The target is a PAS domain-containing protein from Nocardiaceae.

Target sequence: MRSDRATTLHDGSGALAFYNSACSNLLGYDSGELALLGSSAVLHPADTEALADATARAYAALDGSADARLRLVHKDGGAVEVDLELSRVQVGDRRYLLVESTPVAPAA

Starting nanobody, numbered sequentially along the chain: QVQLVETGGGLVQPGGSLRLSCTASGFTIKDYYATWYRQAPGKQRELVAVINPGGDSTNYTDSVRGRFTISRDNTKNMVYLQMNSLKPEDTAVYYCNVIGLKSWGQGTQVTVSS

Computed backbone of the complex, before any changes:
């Protein structure tokens, strides 16, 4: 619930059900822009398979979680390398995917 | 060199139509989400429309929904904004952009005035 990390929640179709203000801080898009763009627009196109693999691993894992390192795209056009933590969340009969993103410090 | 050039702006009466074009050079636009933004004098630039690489998914800010249509022609490396039922509130400089590249054009002026 309370998280300083960029956090999104995705329903069973993959649609964005929730995002927090840390997403705006990470990527430079305001909340109105993120609502219009959705999550697919801000994933680096070279990392589509990496995200799909991590998603499948989260659904298959006994603890319902997986990690990945991949790139998101900042509004100014730069890649933002992040560590993703993906978790299955079940509330009643509804399934969600919780995604938390932490920026990776620049390599030296 | 990556470049986006907007054309098609002009002066039009309320209720009129314009079609804006965005020509990409130096890269192939087909792999990118494309957007149109606009900026009225003294206001912040606002996202108006977005289209996915395949062209089959679009979204619009509420003030233009039903009046503007974003489209793309990947064979010509172009993105379009069809603007119908124009209102004075649509007066702005319009910019196209793609998600993932650091590239903004000079924009094209649209003025809607009686």
């Amino acid at each position: 619930m309370r998280s300083d990390r960029a956090t999104t929640l995705h329903d069973g179709s993959g649609a964005l059900a929730f995002y927090n203000s840390a997403c705006s801080n990470l990527l430079g898009y305001d909340s109105g822009e993120l609502a219009l763009l959705g999550s697919s627009a801000v994933l680096h196109p070279a990392d589509t398979e990496a995200l799909a693999d991590a998603t499948a691993r989260a659904y298959a894992a006994l603890d319902g979680s997986a990690d990945a390192r991949l790139r998101l795209v900042h509004k100014d056009g730069g890649a933002v390398e992040v560590d993703l933590e993906l978790s299955r969340v079940q509330v009643g009969d509804r399934r969600y995917l919780l995604v938390e993103s932490t920026p990776v410090a620049p390599a030296a | 060199q990556v470049q986006l050039v907007e054309t098609g702006g002009g002066l039009v009466q309320p209720g009129g139509s314009l079609r804006l074009s965005c020509t990409a050079s130096g890269f192939t636009i087909k792999d990118y989400y494309a957007t149109w933004y606009r900026q009225a004098p003294g206001k912040q630039r606002e996202l108006v429309a977005v289209i996915n690489p395949g062209g089959d998914s679009t979204n619009y800010t509420d003030s233009v929904r039903g009046r503007f249509t974003i489209s793309r022609d990947n064979t010509k490396n172009m993105v379009y904004l069809q603007m119908n039922s124009l209102k004075p509130e649509d007066t702005a400089v319009y910019y196209c952009n793609v998600i993932g590249l650091k590239s903004w054009g000079q924009g094209t002026q649209v003025t809607v005035s009686s």

Every structure and binding effect described here is a computed prediction, not a measurement.

## Variant 1: Gly100 to Asn

Q: Suppose the starting nanobody carried Gly100 to Asn. Would it become a poorer binder of the target?

A: No, it is predicted to bind about as well as before. Gly100, in the binder's CDR3 loop, only grazes the target's Val73 and Gly77, both in strands. Asn adds a small polar side chain that rests against Val73, but an amide probably has little to gain from this hydrophobic partner. The starting design remains the current lead.

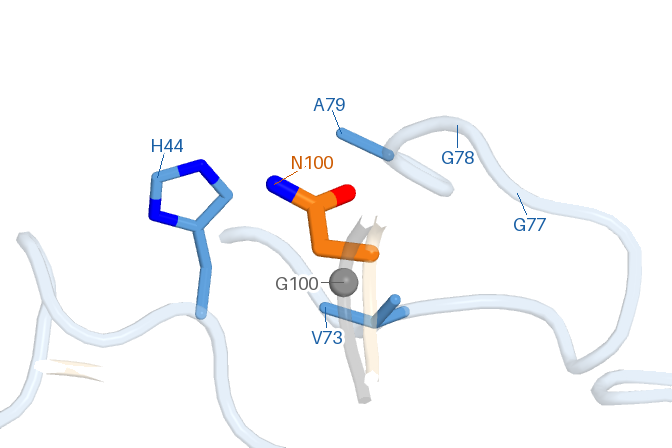
Gly100 to Asn near the target's His44, Val73 and Gly77, with the old residue in gray, the new one in orange and target residues in blue. Each close-up shows one of several predicted models, with close polar atoms joined by dashes; only those that persist from model to model count as bonds in the text.

## Variant 2: Gly100 to Tyr

Q: Could Gly100 to Tyr give the binder a tighter hold on the target?

A: No, the predicted hold stays similar. The aromatic ring reaches further than Gly or Asn, meeting the target's His44 as well as Val73. The position evidently has room, but the added contact brings no clear gain, so Gly100 stays.

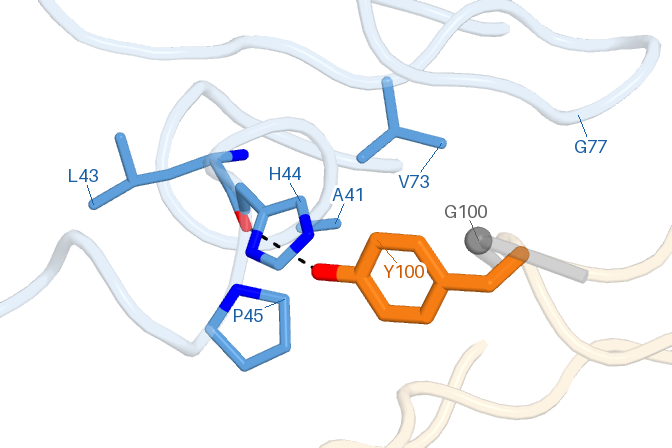
Gly100 to Tyr, with target residues including His44, Pro45 and Val73.

## Variant 3: Asn59 to Tyr

Q: Is binding to the target preserved in the Asn59 to Tyr variant?

A: No, predicted binding is greatly reduced. Asn59, in the binder's CDR2, lies against the target's helical Leu36 and forms a hydrogen bond to its backbone. With Tyr, the complex has no reliable modelled arrangement, so new contacts cannot be read. A long, rigid ring plausibly cannot place a polar group where the short amide does. Asn59 is kept.

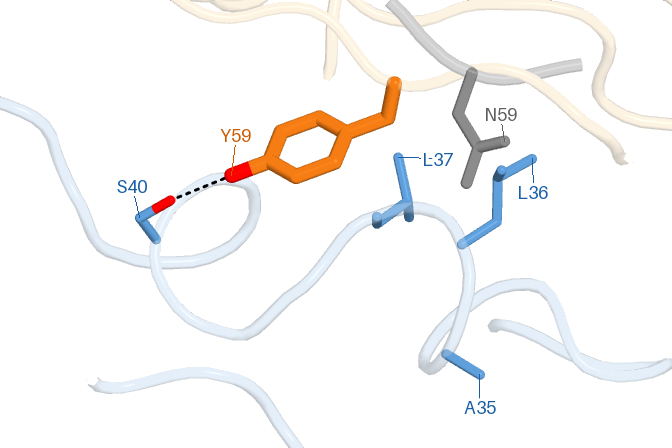
Asn59 to Tyr beside the target's Ala35, Leu36, Leu37 and Ser40.

## Variant 4: Tyr32 to Trp

Q: Is there any binding penalty from Tyr32 to Trp?

A: None; the prediction is a bonus. Tyr32, in the binder's CDR1, has no consistent contact with the target. Trp settles against His44 and Pro45 in a target loop, and the binder's neighboring Asp31 now meets Pro45 too. The broad indole ring likely suits this patch because histidine and proline both offer rings to lie against. This variant becomes the current lead.

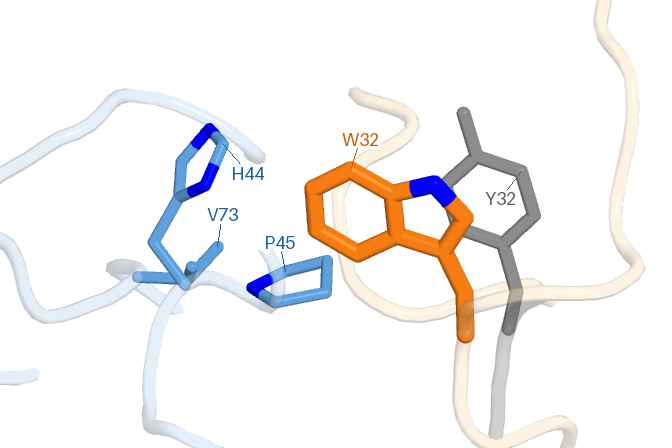
Tyr32 to Trp with the target's His44, Pro45 and Val73.

## Variant 5: Asn59 to Trp

Q: How does Asn59 to Trp alter the interaction between the current lead and the target?

A: The predicted interaction is sharply diminished. As with Tyr at this position, no dependable binding arrangement emerges. Trp is much bulkier than Asn and probably cannot reproduce its hydrogen bond to the backbone of the target's Leu36. The mutation is dropped.

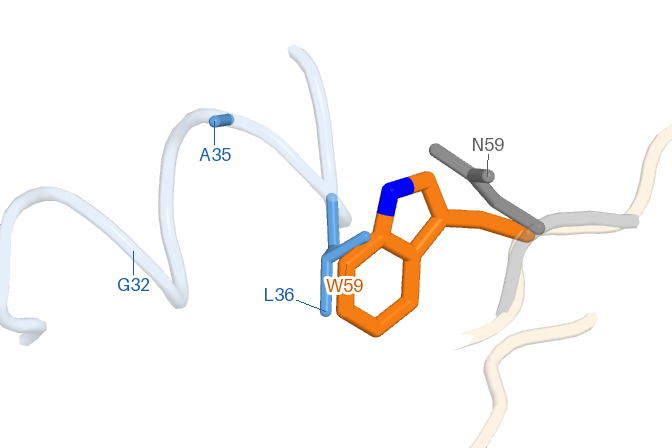
Asn59 to Trp, laid onto the earlier design's pose, near the target's Gly32, Ala35 and Leu36.

## Variant 6: Asp31 to Phe

Q: Does Asp31 to Phe impair binding to the target?

A: No, predicted binding is left intact. The binder's Asp31, in CDR1, touches the target's Pro45, and Phe does the same. Trading a negative charge for an aromatic ring makes little difference, which suggests that this contact is peripheral. The current lead keeps Asp31.

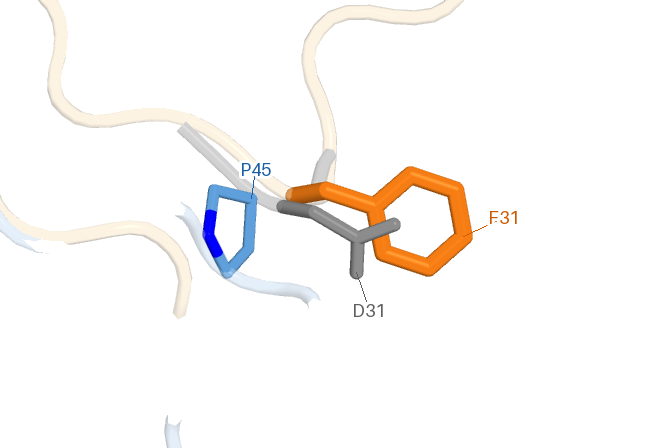
Asp31 to Phe beside the target's Pro45.

## Variant 7: Asn59 to Tyr, with Trp32 present

Q: Suppose Asn59 to Tyr were made in the current lead, which now carries Trp32. Would it become a poorer binder?

A: Yes, a far poorer one in the prediction. The binder's Asn59 still hydrogen-bonds to the backbone of the target's Leu36, and replacing it again leaves the binder's placement uncertain. The gain in CDR1 apparently cannot make up for this loss in CDR2. Asn59 stays.

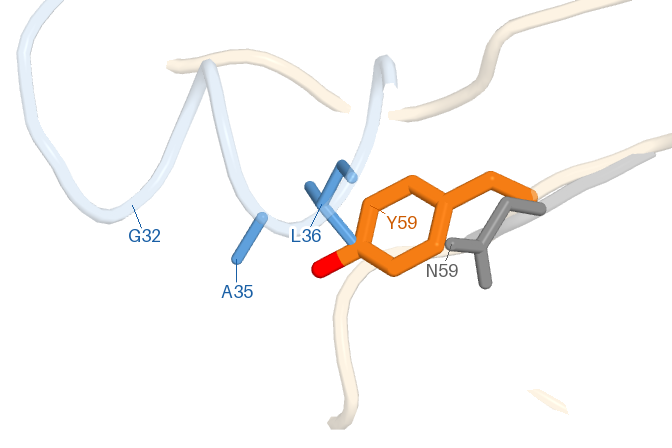
Asn59 to Tyr, laid onto the earlier design's pose, near the target's Gly32, Ala35 and Leu36.

## Variant 8: Thr35 to Arg

Q: Could Thr35 to Arg tighten the binder's hold on the target?

A: No, the predicted hold is much looser. The binder's Thr35, in CDR1, only brushes the target's Leu37, and the Arg variant yields no trustworthy model of the complex. That leucine is also contacted by the binder's Leu47, Val50 and Ile99, so a long, charged side chain probably intrudes on a crowded hydrophobic patch. Thr35 is retained.

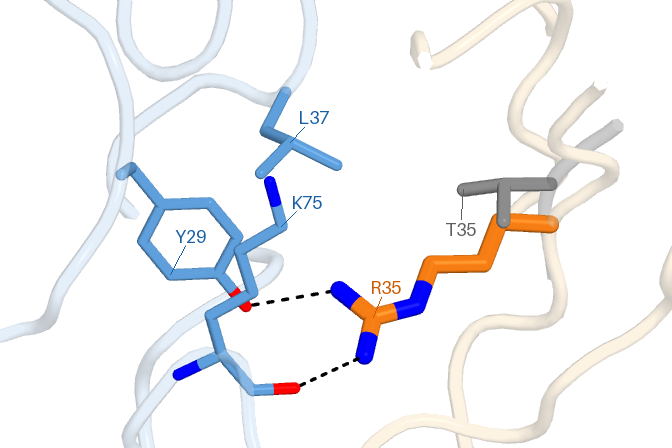
Thr35 to Arg with the target's Tyr29, Leu37 and Lys75.

## Variant 9: Trp32 to Lys

Q: Is binding preserved in the Trp32 to Lys variant?

A: No, it is predicted to be reduced. The binder's Trp32 lies against the target's His44 and Pro45, whereas Lys finds no lasting contact. The binder's Asp31 also loses its touch on Pro45. Lys is long but narrow, flexible and charged, which supports the idea that this patch favors a broad, flat surface. Trp32 remains.

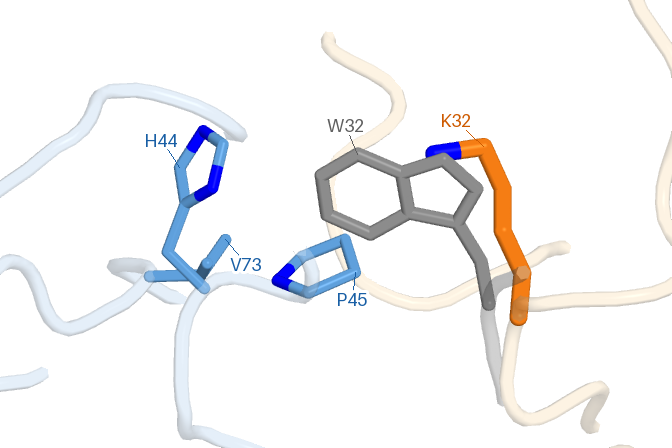
Trp32 to Lys with the target's His44, Pro45 and Val73.

## Variant 10: Leu101 to Ala

Q: Does Leu101 to Ala carry a binding penalty?

A: No, it brings a predicted bonus. Leu101, in the binder's CDR3, makes only glancing contact with the target's Gly77, and Ala makes similarly faint contact with Asp76 and Gly77. These contacts do not explain the gain, though a smaller side chain might let the loop settle more comfortably. This variant, carrying Trp32 and Ala101, becomes the current lead.

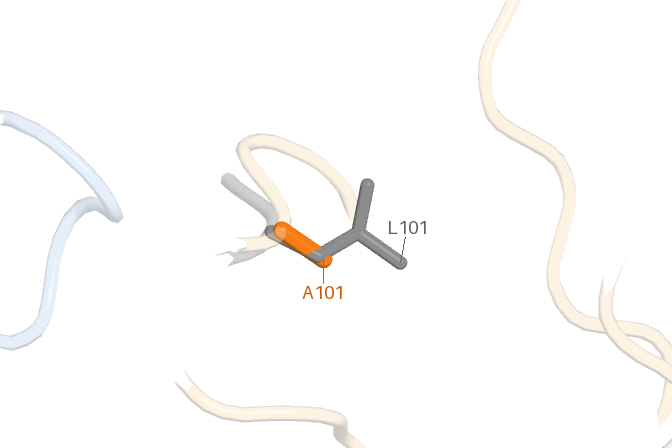
Leu101 to Ala, with no target residue close enough to be drawn.

## Variant 11: Tyr33 to Leu

Q: How does the binder's Tyr33 to Leu mutation alter its interaction with the target?

A: The interaction is greatly diminished in the prediction. Tyr33, in CDR1, covers the target's helical Ser40 and Ala41. Leu keeps Ala41 but loses Ser40, and the binder's Ile99 loses its contact with the target's Leu37. The shorter, branched side chain seems unable to replace the ring, either in covering the helix or in supporting nearby packing. Tyr33 is kept.

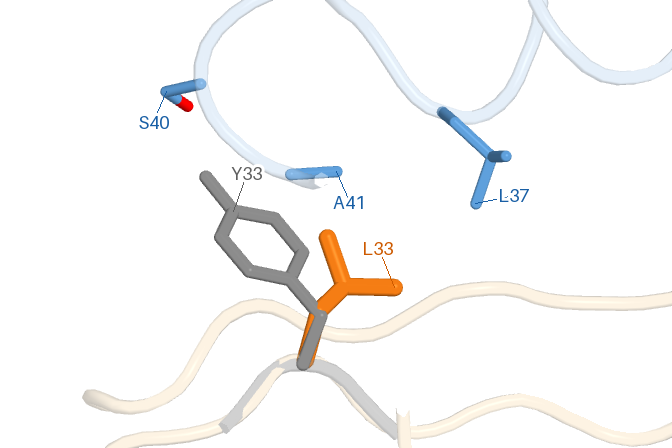
Tyr33 to Leu with the target's Leu37, Ser40 and Ala41.

## Variant 12: Ile99 to Trp

Q: Does Ile99 to Trp impair binding to the target?

A: Yes, predicted binding is severely impaired. In the current lead, Ile99 of CDR3 nestles among the target's Leu37, Ala41 and Val73, bridging helix and strand with a compact hydrophobic side chain. With Trp, the binder cannot be placed with any confidence. The indole is likely too large for a space that Ile already fills, so Ile99 stays.

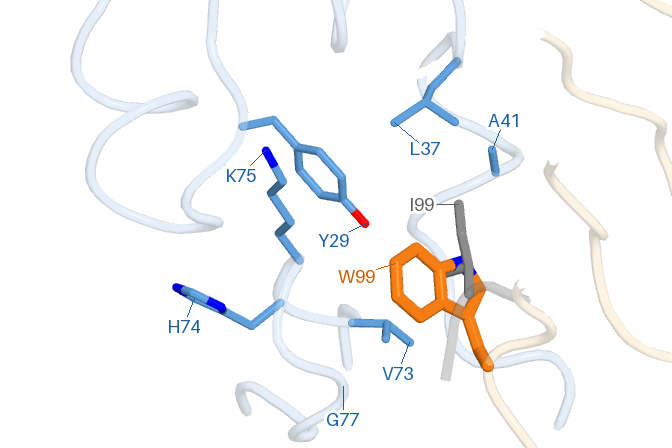
Ile99 to Trp among target residues including Tyr29, Leu37, Ala41 and Val73.

## Variant 13: Trp32 to Tyr

Q: Suppose Trp32 to Tyr restored the original residue in the current lead. Would the result be a poorer binder?

A: Yes, it is predicted to be poorer. The binder's Trp32 now spans the target's His44, Pro45 and Val73, while Tyr reaches only Pro45. An aromatic ring alone therefore seems insufficient, and the larger surface of Trp probably matters. Trp32 is retained alongside Ala101.

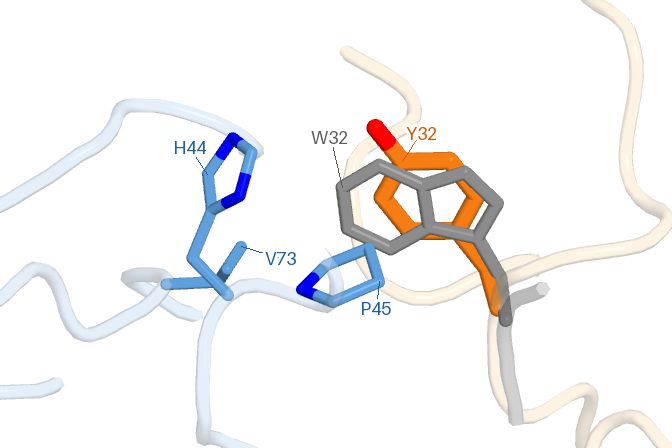
Trp32 to Tyr with the target's His44, Pro45 and Val73.

## Variant 14: Asn59 to Val

Q: Could Asn59 to Val give the binder a tighter hold?

A: No, the modelled hold is far looser. Val still sits against the target's Leu36, but its side chain cannot form the hydrogen bond to that residue's backbone. Since Val is close to Asn in size, bulk alone cannot account for all the losses at this position. The missing hydrogen bond is the likeliest common cause, and Asn59 remains.

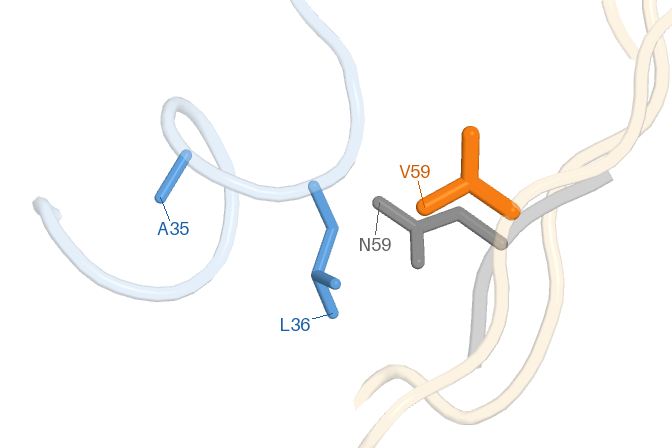
Asn59 to Val beside the target's Ala35 and Leu36.

## Variant 15: Asp31 to Glu

Q: Is binding preserved in the Asp31 to Glu variant?

A: Yes, predicted binding is essentially preserved. Glu keeps the negative charge on a slightly longer side chain and touches the target's Pro45 just as Asp does. The extra reach finds no new partner, and the current lead is unchanged.

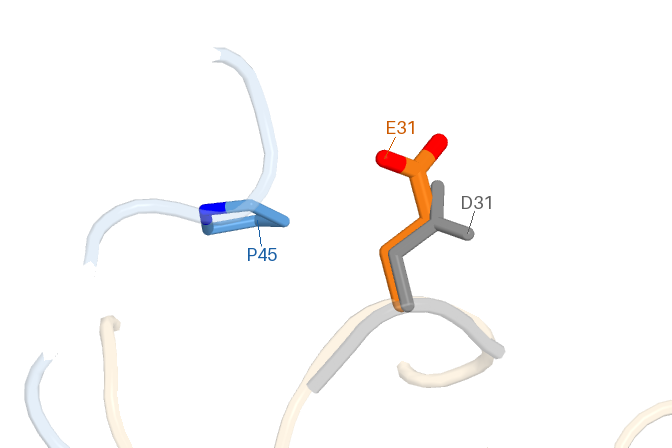
Asp31 to Glu beside the target's Pro45.

## Variant 16: Asp31 to Met

Q: Is there any binding penalty from Asp31 to Met?

A: None is predicted, and no bonus either. Met is flexible and hydrophobic, which could in principle suit a proline ring, but it simply maintains the existing contact with the target's Pro45. As with Phe, the charge appears dispensable. Asp31 stays.

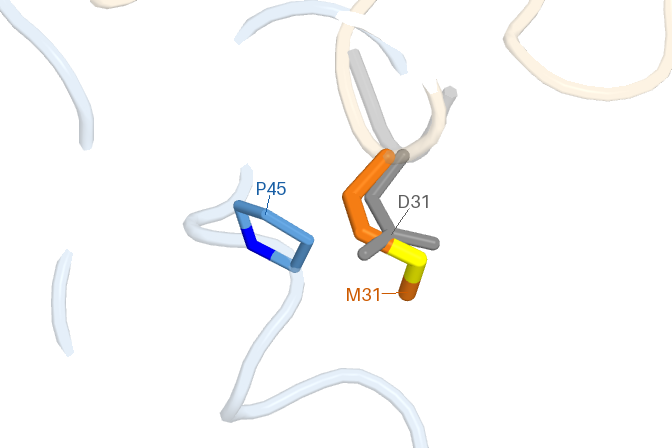
Asp31 to Met beside the target's Pro45.

## Variant 17: Asp31 to Tyr

Q: How does Asp31 to Tyr alter the interaction with the target?

A: It leaves the predicted interaction essentially unaltered. Tyr, like Asp, contacts only the target's Pro45. Acidic, aliphatic and aromatic side chains all fare alike here, as would be expected at an exposed edge of the interface. The mutation is not carried forward.

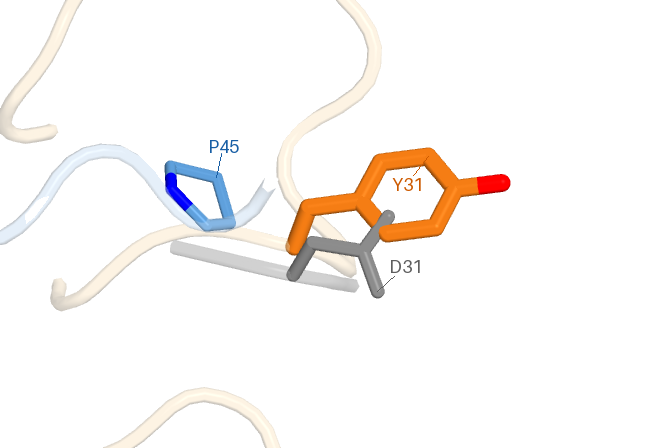
Asp31 to Tyr beside the target's Pro45.

## Variant 18: Thr35 to Trp

Q: Does Thr35 to Trp impair binding to the target?

A: Yes, predicted binding is heavily impaired. Where the binder's Thr35 just skims the target's Leu37, Trp presses against both Leu37 and Tyr29. Meanwhile the binder's Val50 loses the target's Leu36, and its Ile99 loses Leu37. The new ring seems to wedge the surrounding contacts apart. Together with the Arg result, this suggests there is little room for a large side chain, charged or not. Thr35 is kept.

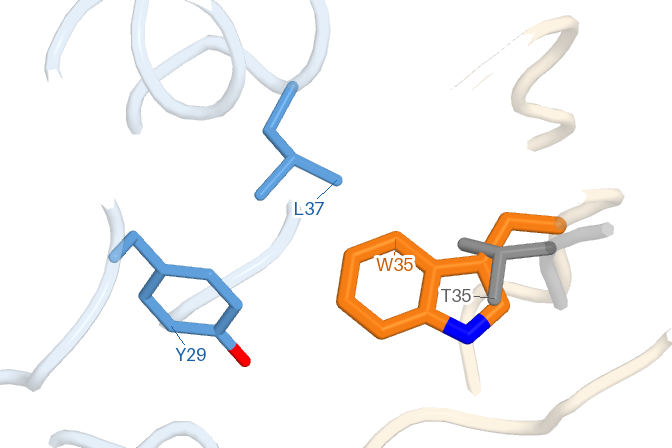
Thr35 to Trp with the target's Tyr29 and Leu37.

## What the target wants from a binder

The best design is variant 10, which carries Tyr32 to Trp and Leu101 to Ala. It is predicted to bind far better than the starting nanobody, with moderate confidence in the modelled interface.

Final sequence: QVQLVETGGGLVQPGGSLRLSCTASGFTIKDWYATWYRQAPGKQRELVAVINPGGDSTNYTDSVRGRFTISRDNTKNMVYLQMNSLKPEDTAVYYCNVIGAKSWGQGTQVTVSS

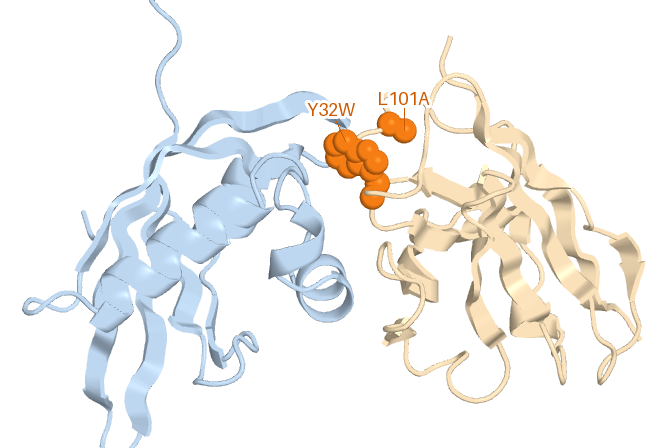
The whole final complex, with the target in pale blue, the binder in pale orange and the side chains that differ from the start as orange spheres.

The predictions favor a close fit around the target's helical Leu36, Leu37, Ser40 and Ala41. On the binder, that means Asn59 for the hydrogen bond to the Leu36 backbone, the ring of Tyr33 over Ser40 and Ala41, and a compact hydrophobic Ile99 among Leu37, Ala41 and Val73. The binder's Leu47 and Val50 also cover the target's leucines, and its Tyr37 hydrogen-bonds to the target's Glu33, though none of these is tested by mutation.

Beside this core, the predictions favor a broad aromatic side chain at binder position 32, where Trp spans the target's His44, Pro45 and Val73 and outperforms Tyr and Lys. They also favor Ala over Leu at binder position 101, for reasons the contacts leave open. Binder positions 31 and 100 accept every replacement tried, without clear gain.

The changes to avoid, according to the predictions, are large side chains at binder positions 35 and 99, trading the Tyr33 ring for Leu, and replacing Asn59 with a residue that cannot keep its hydrogen bond.